# Designing a minibinder against the ATP synthase epsilon chain

A phenylalanine, the only aromatic residue at this site, sits on a strand of the ATP synthase epsilon chain from Mucispirillum, among aliphatic and charged neighbours.

The target sequence is: MADKLFLELVSPEKLLVSSEVDNVFAVGLCGAFGLYPDHSPFCTELVPCVLTYAIGQETFKVIVSKGFLAVADNKVNVLVEKAVYVKDIDAAKIKAEYDVLSAELAGEIADNDIRREKETALKFCETALNN

The starting minibinder, 77 residues long, is: SRRWRVIGMREGDLTLPKGSSPQEVARELLREYRRLRREAERIKPPGSRSQIELTEKSSEDDEFYRIQIKVVAREED

Predicted structure:
Amino acid sequence: MADKLFLELVSPEKLLVSSEVDNVFAVGLCGAFGLYPDHSPFCTELVPCVLTYAIGQETFKVIVSKGFLAVADNKVNVLVEKAVYVKDIDAAKIKAEYDVLSAELAGEIADNDIRREKETALKFCETALNN
Amino acid sequence: SRRWRVIGMREGDLTLPKGSSPQEVARELLREYRRLRREAERIKPPGSRSQIELTEKSSEDDEFYRIQIKVVAREED
Repeated sequence: MADKLFLELVSPEKLLVSSEVDNVFAVGLCGAFGLYPDHSPFCTELVPCVLTYAIGQETFKVIVSKGFLAVADNKVNVLVEKAVYVKDIDAAKIKAEYDVLSAELAGEIADNDIRREKETALKFCETALNN
Repeated sequence: SRRWRVIGMREGDLTLPKGSSPQEVARELLREYRRLRREAERIKPPGSRSQIELTEKSSEDDEFYRIQIKVVAREED
């Protein structure tokens, strides 16, 4: 029986986590979920959320954007557009970005794909500000 | 009993050199995922859900990963 997961959390810009962990928690399209060793194969899209993982008695929190998570054979692959540790958030910068996005979304946006991208970005900022 | 029914699917195939960094893999998979997701949104009814499936395909060419990515629109039966 394995007693660890191997978490690889990556964005196009950097590899944020590559480590054995005890568990992983995140939020997908169907809601919040937790992964423990020997979890069955599973793949889901992620919504902007706080991804949490534990190593021993330490808990780590990462704000992640839109992306996906796959688990198989005790390896958890998380590929997201953007990721930042909660401890590294610049609250003033995030608030400024939130205000810009909120104003843009209050106006007219003809392209539905652009509107959805801005809504995802707004949710990322909201998630970051509430942590 | 309740089951998910597939109501639409979009798929793409990626070929990546086996020496690719995790960042390069993420970049290419996320690019293809974004493309497939946009296509899937055009076909799914409001209120339905979409899921992603990843499969690494076997290859006789040991220098490349071949990865199939699918975005599957589903609804509860």

Every structure and change in binding described here comes from computation, not experiment. Each candidate is built on and compared with the template, meaning the best design so far. Substitutions always refer to the binder.

## 1. Q23L

Gln23, in helix 1, becomes leucine. The starting design has no reliable placement on the target, so its contacts are unknown. The predicted affinity conferred by Q23L trails that of the template. The candidate cannot be placed either, leaving the loss unexplained.

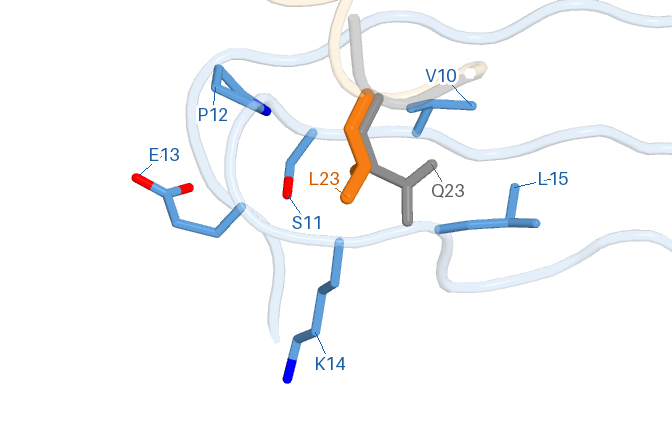
Q23L is shown near target residues Val10 to Leu15, with the old side chain gray, the new one orange and the target's residues blue. Throughout, dashed lines are the polar contacts of just the one model drawn; the text follows the consensus of the predictions, so the two can differ.

## 2. L30F

Leu30, also in helix 1 and without known partners, becomes phenylalanine. The predicted effect of L30F on affinity is detrimental. The ring may be too bulky, but there is no dependable model of the complex to confirm this.

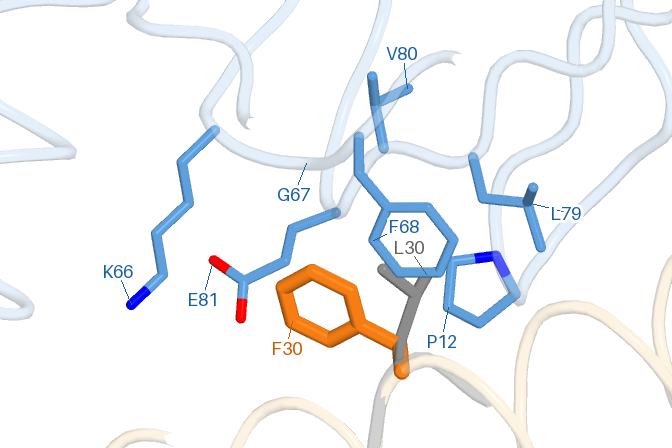
L30F is shown with target residues including Pro12, Phe68 and Leu79.

## 3. Q23D+Y33I

Two helix 1 residues with unknown contacts change together: Gln23 to aspartate and Tyr33 to isoleucine. With Q23D+Y33I in place, the binder is expected to underperform the template. Its placement remains uncertain, and neither substitution can be blamed individually.

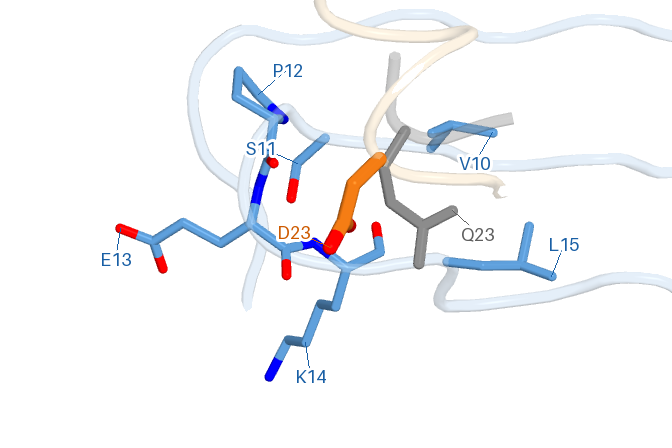
Q23D is shown beside target residues Val10 to Leu15.

## 4. R37S+L54I

Arg37 in helix 1 shrinks to serine, and Leu54 in strand 2 becomes isoleucine; neither has established contacts. The predicted affinity conferred by R37S+L54I exceeds that of the template, and this candidate replaces it.

The binder now adopts a well-defined position. Its Ile54 rests against target Cys43 and Phe68, while its Ser37 grazes target Glu45. Isoleucine branches at the beta carbon, which generally suits strands, and removing arginine may relieve crowding. Either could account for the gain.

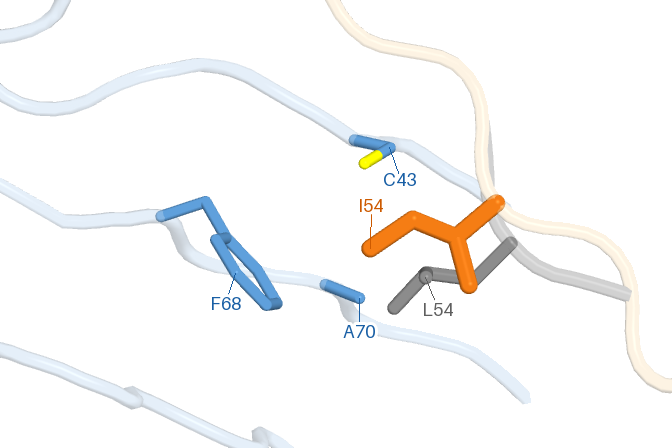
L54I is shown with target Cys43, Phe68 and Ala70.

## 5. Q23E

Gln23, which now lies against target Lys14, becomes glutamate. No appreciable effect on affinity is expected from Q23E, and the template stays. Glu23 touches target Pro12, Lys14 and Leu15 and hydrogen-bonds to the Leu15 backbone. The cost of stripping water from a charged group may cancel these additions.

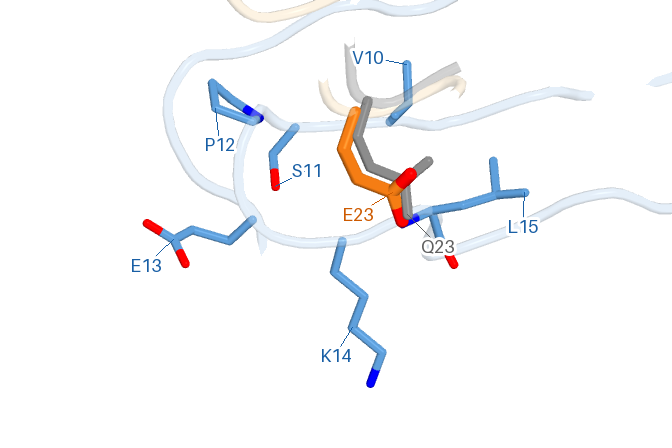
Q23E is shown with target residues including Pro12, Lys14 and Leu15.

## 6. Y33K+E41K

Lysines replace two helix 1 residues. Tyr33 hydrogen-bonds to target Glu45 and lies against it, Lys66 and Phe68; binder Glu41 just reaches target Arg116. With Y33K+E41K in place, the binder is predicted to underperform the template by a wide margin. It no longer has a trustworthy placement. Lost aromatic packing and charge repulsion are both plausible causes, which this candidate cannot separate.

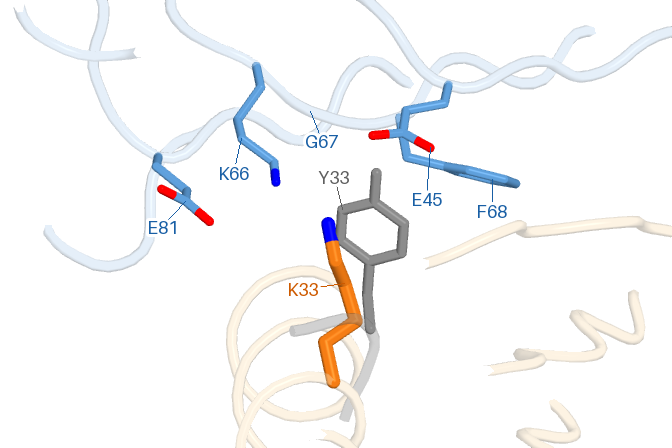
Y33K is shown with target residues including Glu45, Lys66 and Phe68.

## 7. Q23R

Arginine replaces Gln23 beside target Lys14. The computed affinity conferred by Q23R trails that of the template. The binding arrangement becomes uncertain, perhaps because a longer, positive side chain is unwelcome next to that lysine.

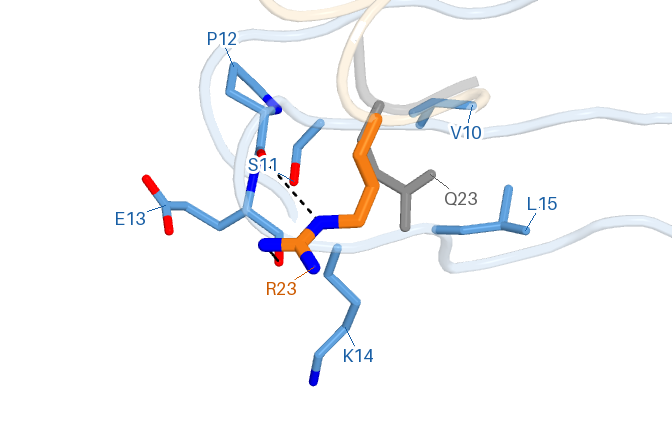
Q23R is shown near target residues Val10 to Leu15.

## 8. S50T

Ser50, in strand 2, only brushes target Leu29 and Glu45; here it becomes threonine. The predicted effect of S50T on affinity is beneficial, and the substitution joins the template. Thr50 hydrogen-bonds to target Glu45. Threonine keeps the hydroxyl and adds a methyl branch, which probably steadies the strand and orients that hydroxyl toward the carboxylate.

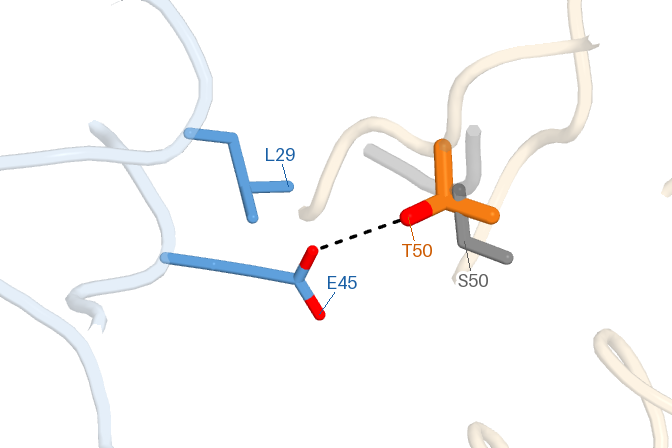
S50T is shown with target Leu29 and Glu45.

## 9. Q23E

Gln23, still against target Lys14, again becomes glutamate, this time with Thr50 present. With Q23E in place, the binder is predicted to roughly match the template, which keeps glutamine. The contacts with target Pro12, Lys14 and Leu15 recur, including the backbone hydrogen bond. Extra contacts need not mean better predicted binding.

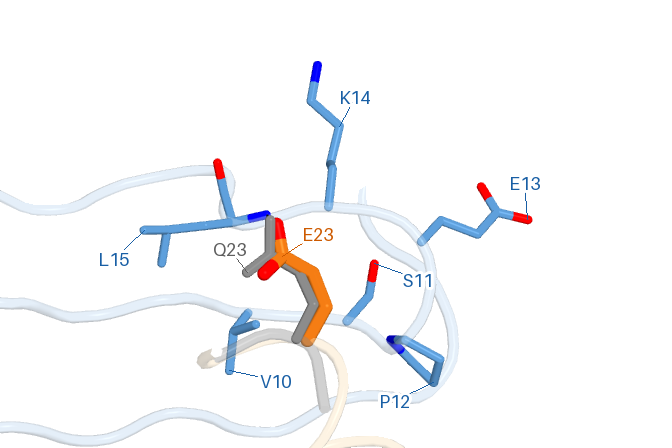
Q23E is shown alongside target residues Val10 to Leu15.

## 10. P22Y

Pro22, in helix 1, rests on target Leu15 and is exchanged for tyrosine. The predicted affinity conferred by P22Y falls far below that of the template. No reliable placement remains. Tyrosine may not fit where the compact proline sits, or proline's rigidity may help shape this early part of the helix.

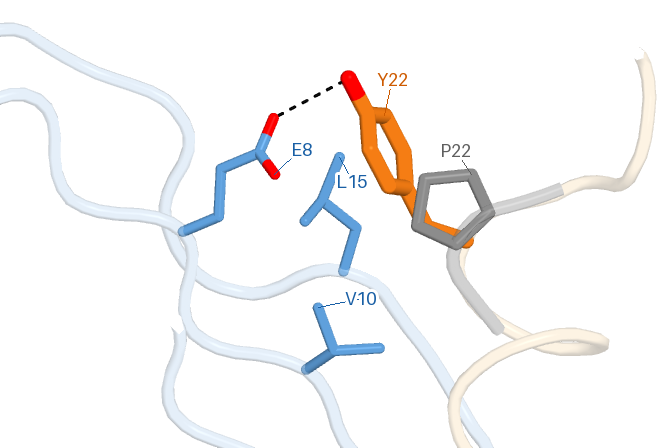
P22Y is shown with target Glu8, Val10 and Leu15.

## 11. E41K

Glu41, now lying against target Arg116, becomes lysine on its own. The computed effect of E41K on affinity is strongly detrimental. The binder loses its defined position, plausibly because a positive charge now faces the arginine. This substitution could therefore explain the loss in candidate 6, leaving the contribution of Y33K unknown.

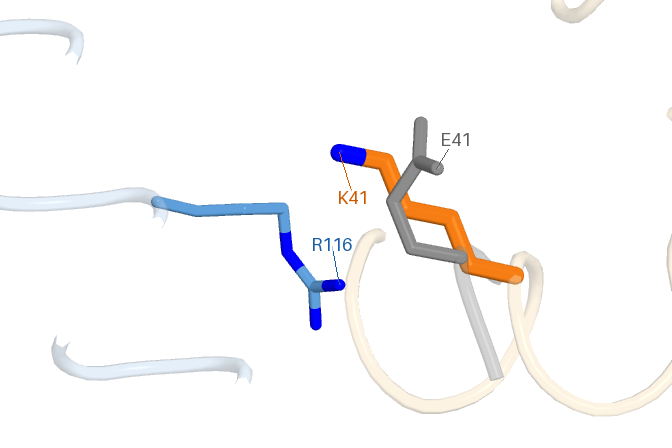
E41K is shown with target Arg116.

## 12. L30M

Methionine replaces Leu30, which nestles among target Pro12, Phe68, Leu79, Val80 and Glu81. With L30M in place, the binder is expected to underperform the template severely. The new contacts cannot be assigned. Since phenylalanine also fares worse, albeit in the starting design, this patch probably needs leucine's shape as well as its hydrophobicity.

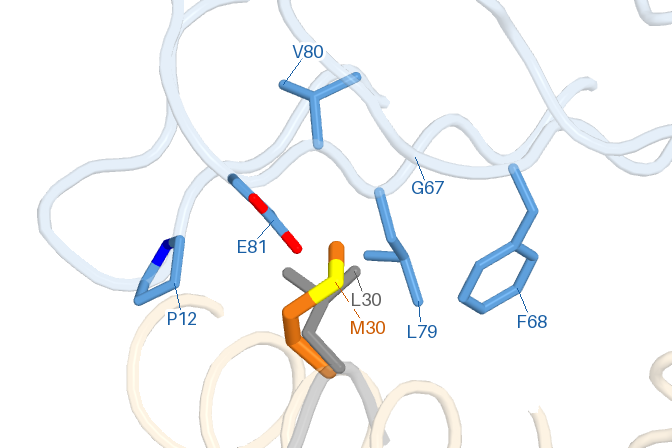
L30M is shown with target residues including Pro12, Phe68, Leu79 and Val80.

## 13. R27Y

Arg27, in helix 1, leans on target Pro12 and hydrogen-bonds to its backbone; here it becomes tyrosine. The predicted affinity conferred by R27Y trails that of the template. Tyr27 keeps the packing but loses the hydrogen bond, the likely cause of the decline. A new hydrogen bond from binder Ser37 to target Glu45 apparently does not compensate.

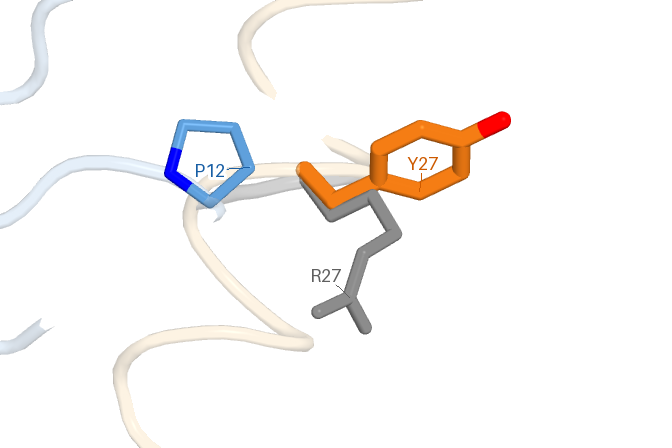
R27Y is shown with target Pro12.

## 14. R27Q+R42K

Glutamine replaces Arg27, the partner of target Pro12, and lysine replaces Arg42, which forms a salt bridge from helix 1 to target Asp113. The predicted effect of R27Q+R42K on affinity is strongly detrimental. The complex becomes ill-defined. Both replacements lack arginine's reach and broad hydrogen-bonding group, which may matter at either position.

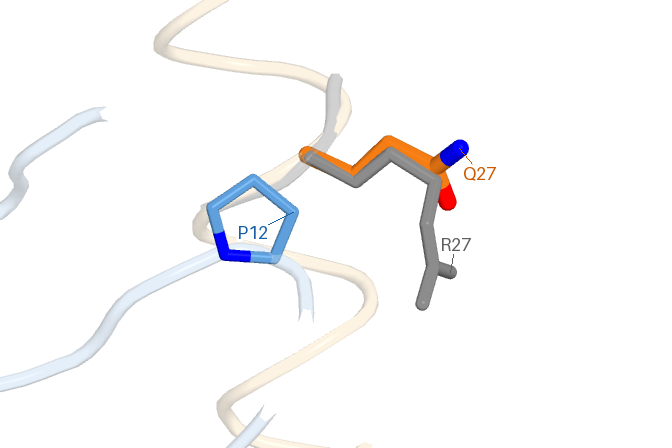
R27Q is shown with target Pro12.

## 15. E56K

Glu56, in strand 2, has no lasting contact with the target; lysine reverses its charge. With E56K in place, the binder is predicted to outperform the template by a wide margin, and the substitution is carried forward.

Lys56 has no steady target partner either, although binder Ser37 gains a hydrogen bond to target Lys66. Direct contacts at position 56 do not explain the gain. A more favorable overall charge or a subtle shift within the binder is possible.

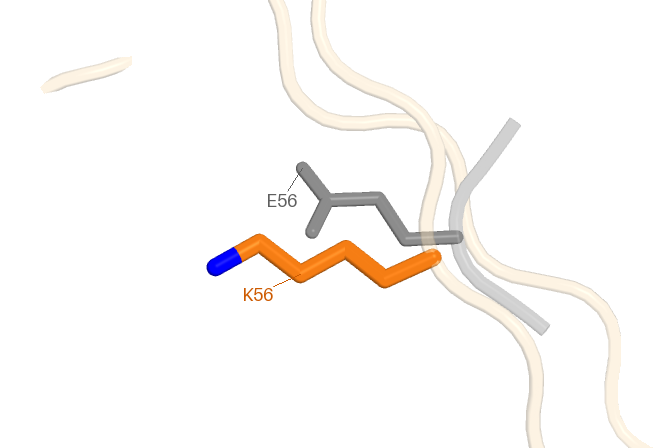
E56K is shown with no target residue close enough to draw.

## 16. V25L

Val25, in helix 1, lightly touches target Leu79 and becomes the larger leucine. The predicted affinity conferred by V25L about equals that of the template, so valine stays. Leu25 still only skims target Leu79, suggesting that the added carbon buries little target surface.

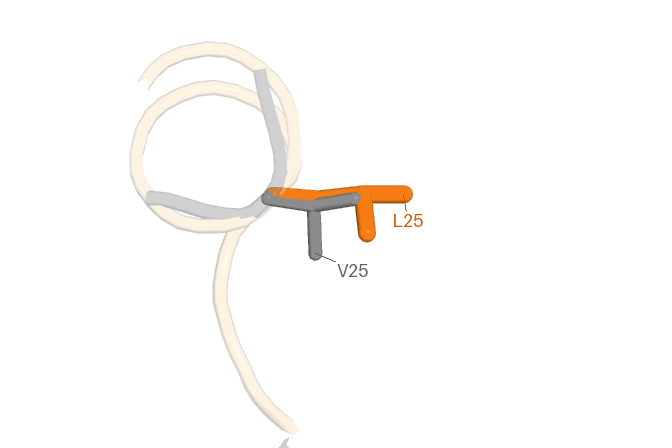
V25L is shown with no target residue near enough to include.

## What this target wants from a binder

The best design overall is candidate 15, carrying R37S+S50T+L54I+E56K, and it is predicted to bind far better than the starting design.

Its sequence is: SRRWRVIGMREGDLTLPKGSSPQEVARELLREYRRLSREAERIKPPGSRTQIEITKKSSEDDEFYRIQIKVVAREED

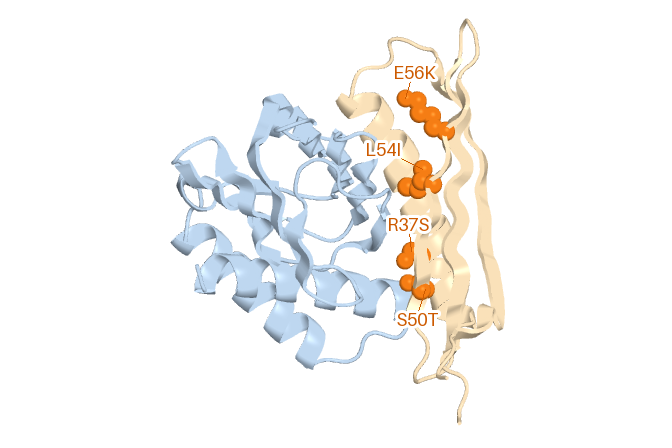
The whole final complex is shown with the target pale blue, the binder pale orange and the side chains that differ from the start as orange spheres.

The predictions favor a closely fitted hydrophobic centre around target Phe68 and Leu79. Binder helix 1 supplies Ala26, Leu29, Leu30 and Tyr33, while strand 2 lays the beta-branched Ile52 and Ile54 against target Cys43 and Phe68. Toward one end, the binder's compact Pro22 meets target Glu8 and Leu15.

Around this centre, they favor matched polar partners. Binder Tyr33 and Thr50 offer hydroxyls to target Glu45, binder Ser37 hydrogen-bonds to target Lys66, and binder Arg27 reaches the backbone of target Pro12. Binder Arg34, Arg38 and Arg42 form salt bridges with target Glu81, Glu117 and Asp113, respectively, and binder Glu41 faces target Arg116. Several of these binder positions are never varied alone, so their individual importance is inferred. Away from the interface, lysine is strongly favored over glutamate at binder position 56.

The predictions argue against tyrosine at binder position 22 or 27, methionine or phenylalanine at 30, and lysine at 41. Position 23 accepts glutamine or glutamate, but leucine and arginine are best avoided there.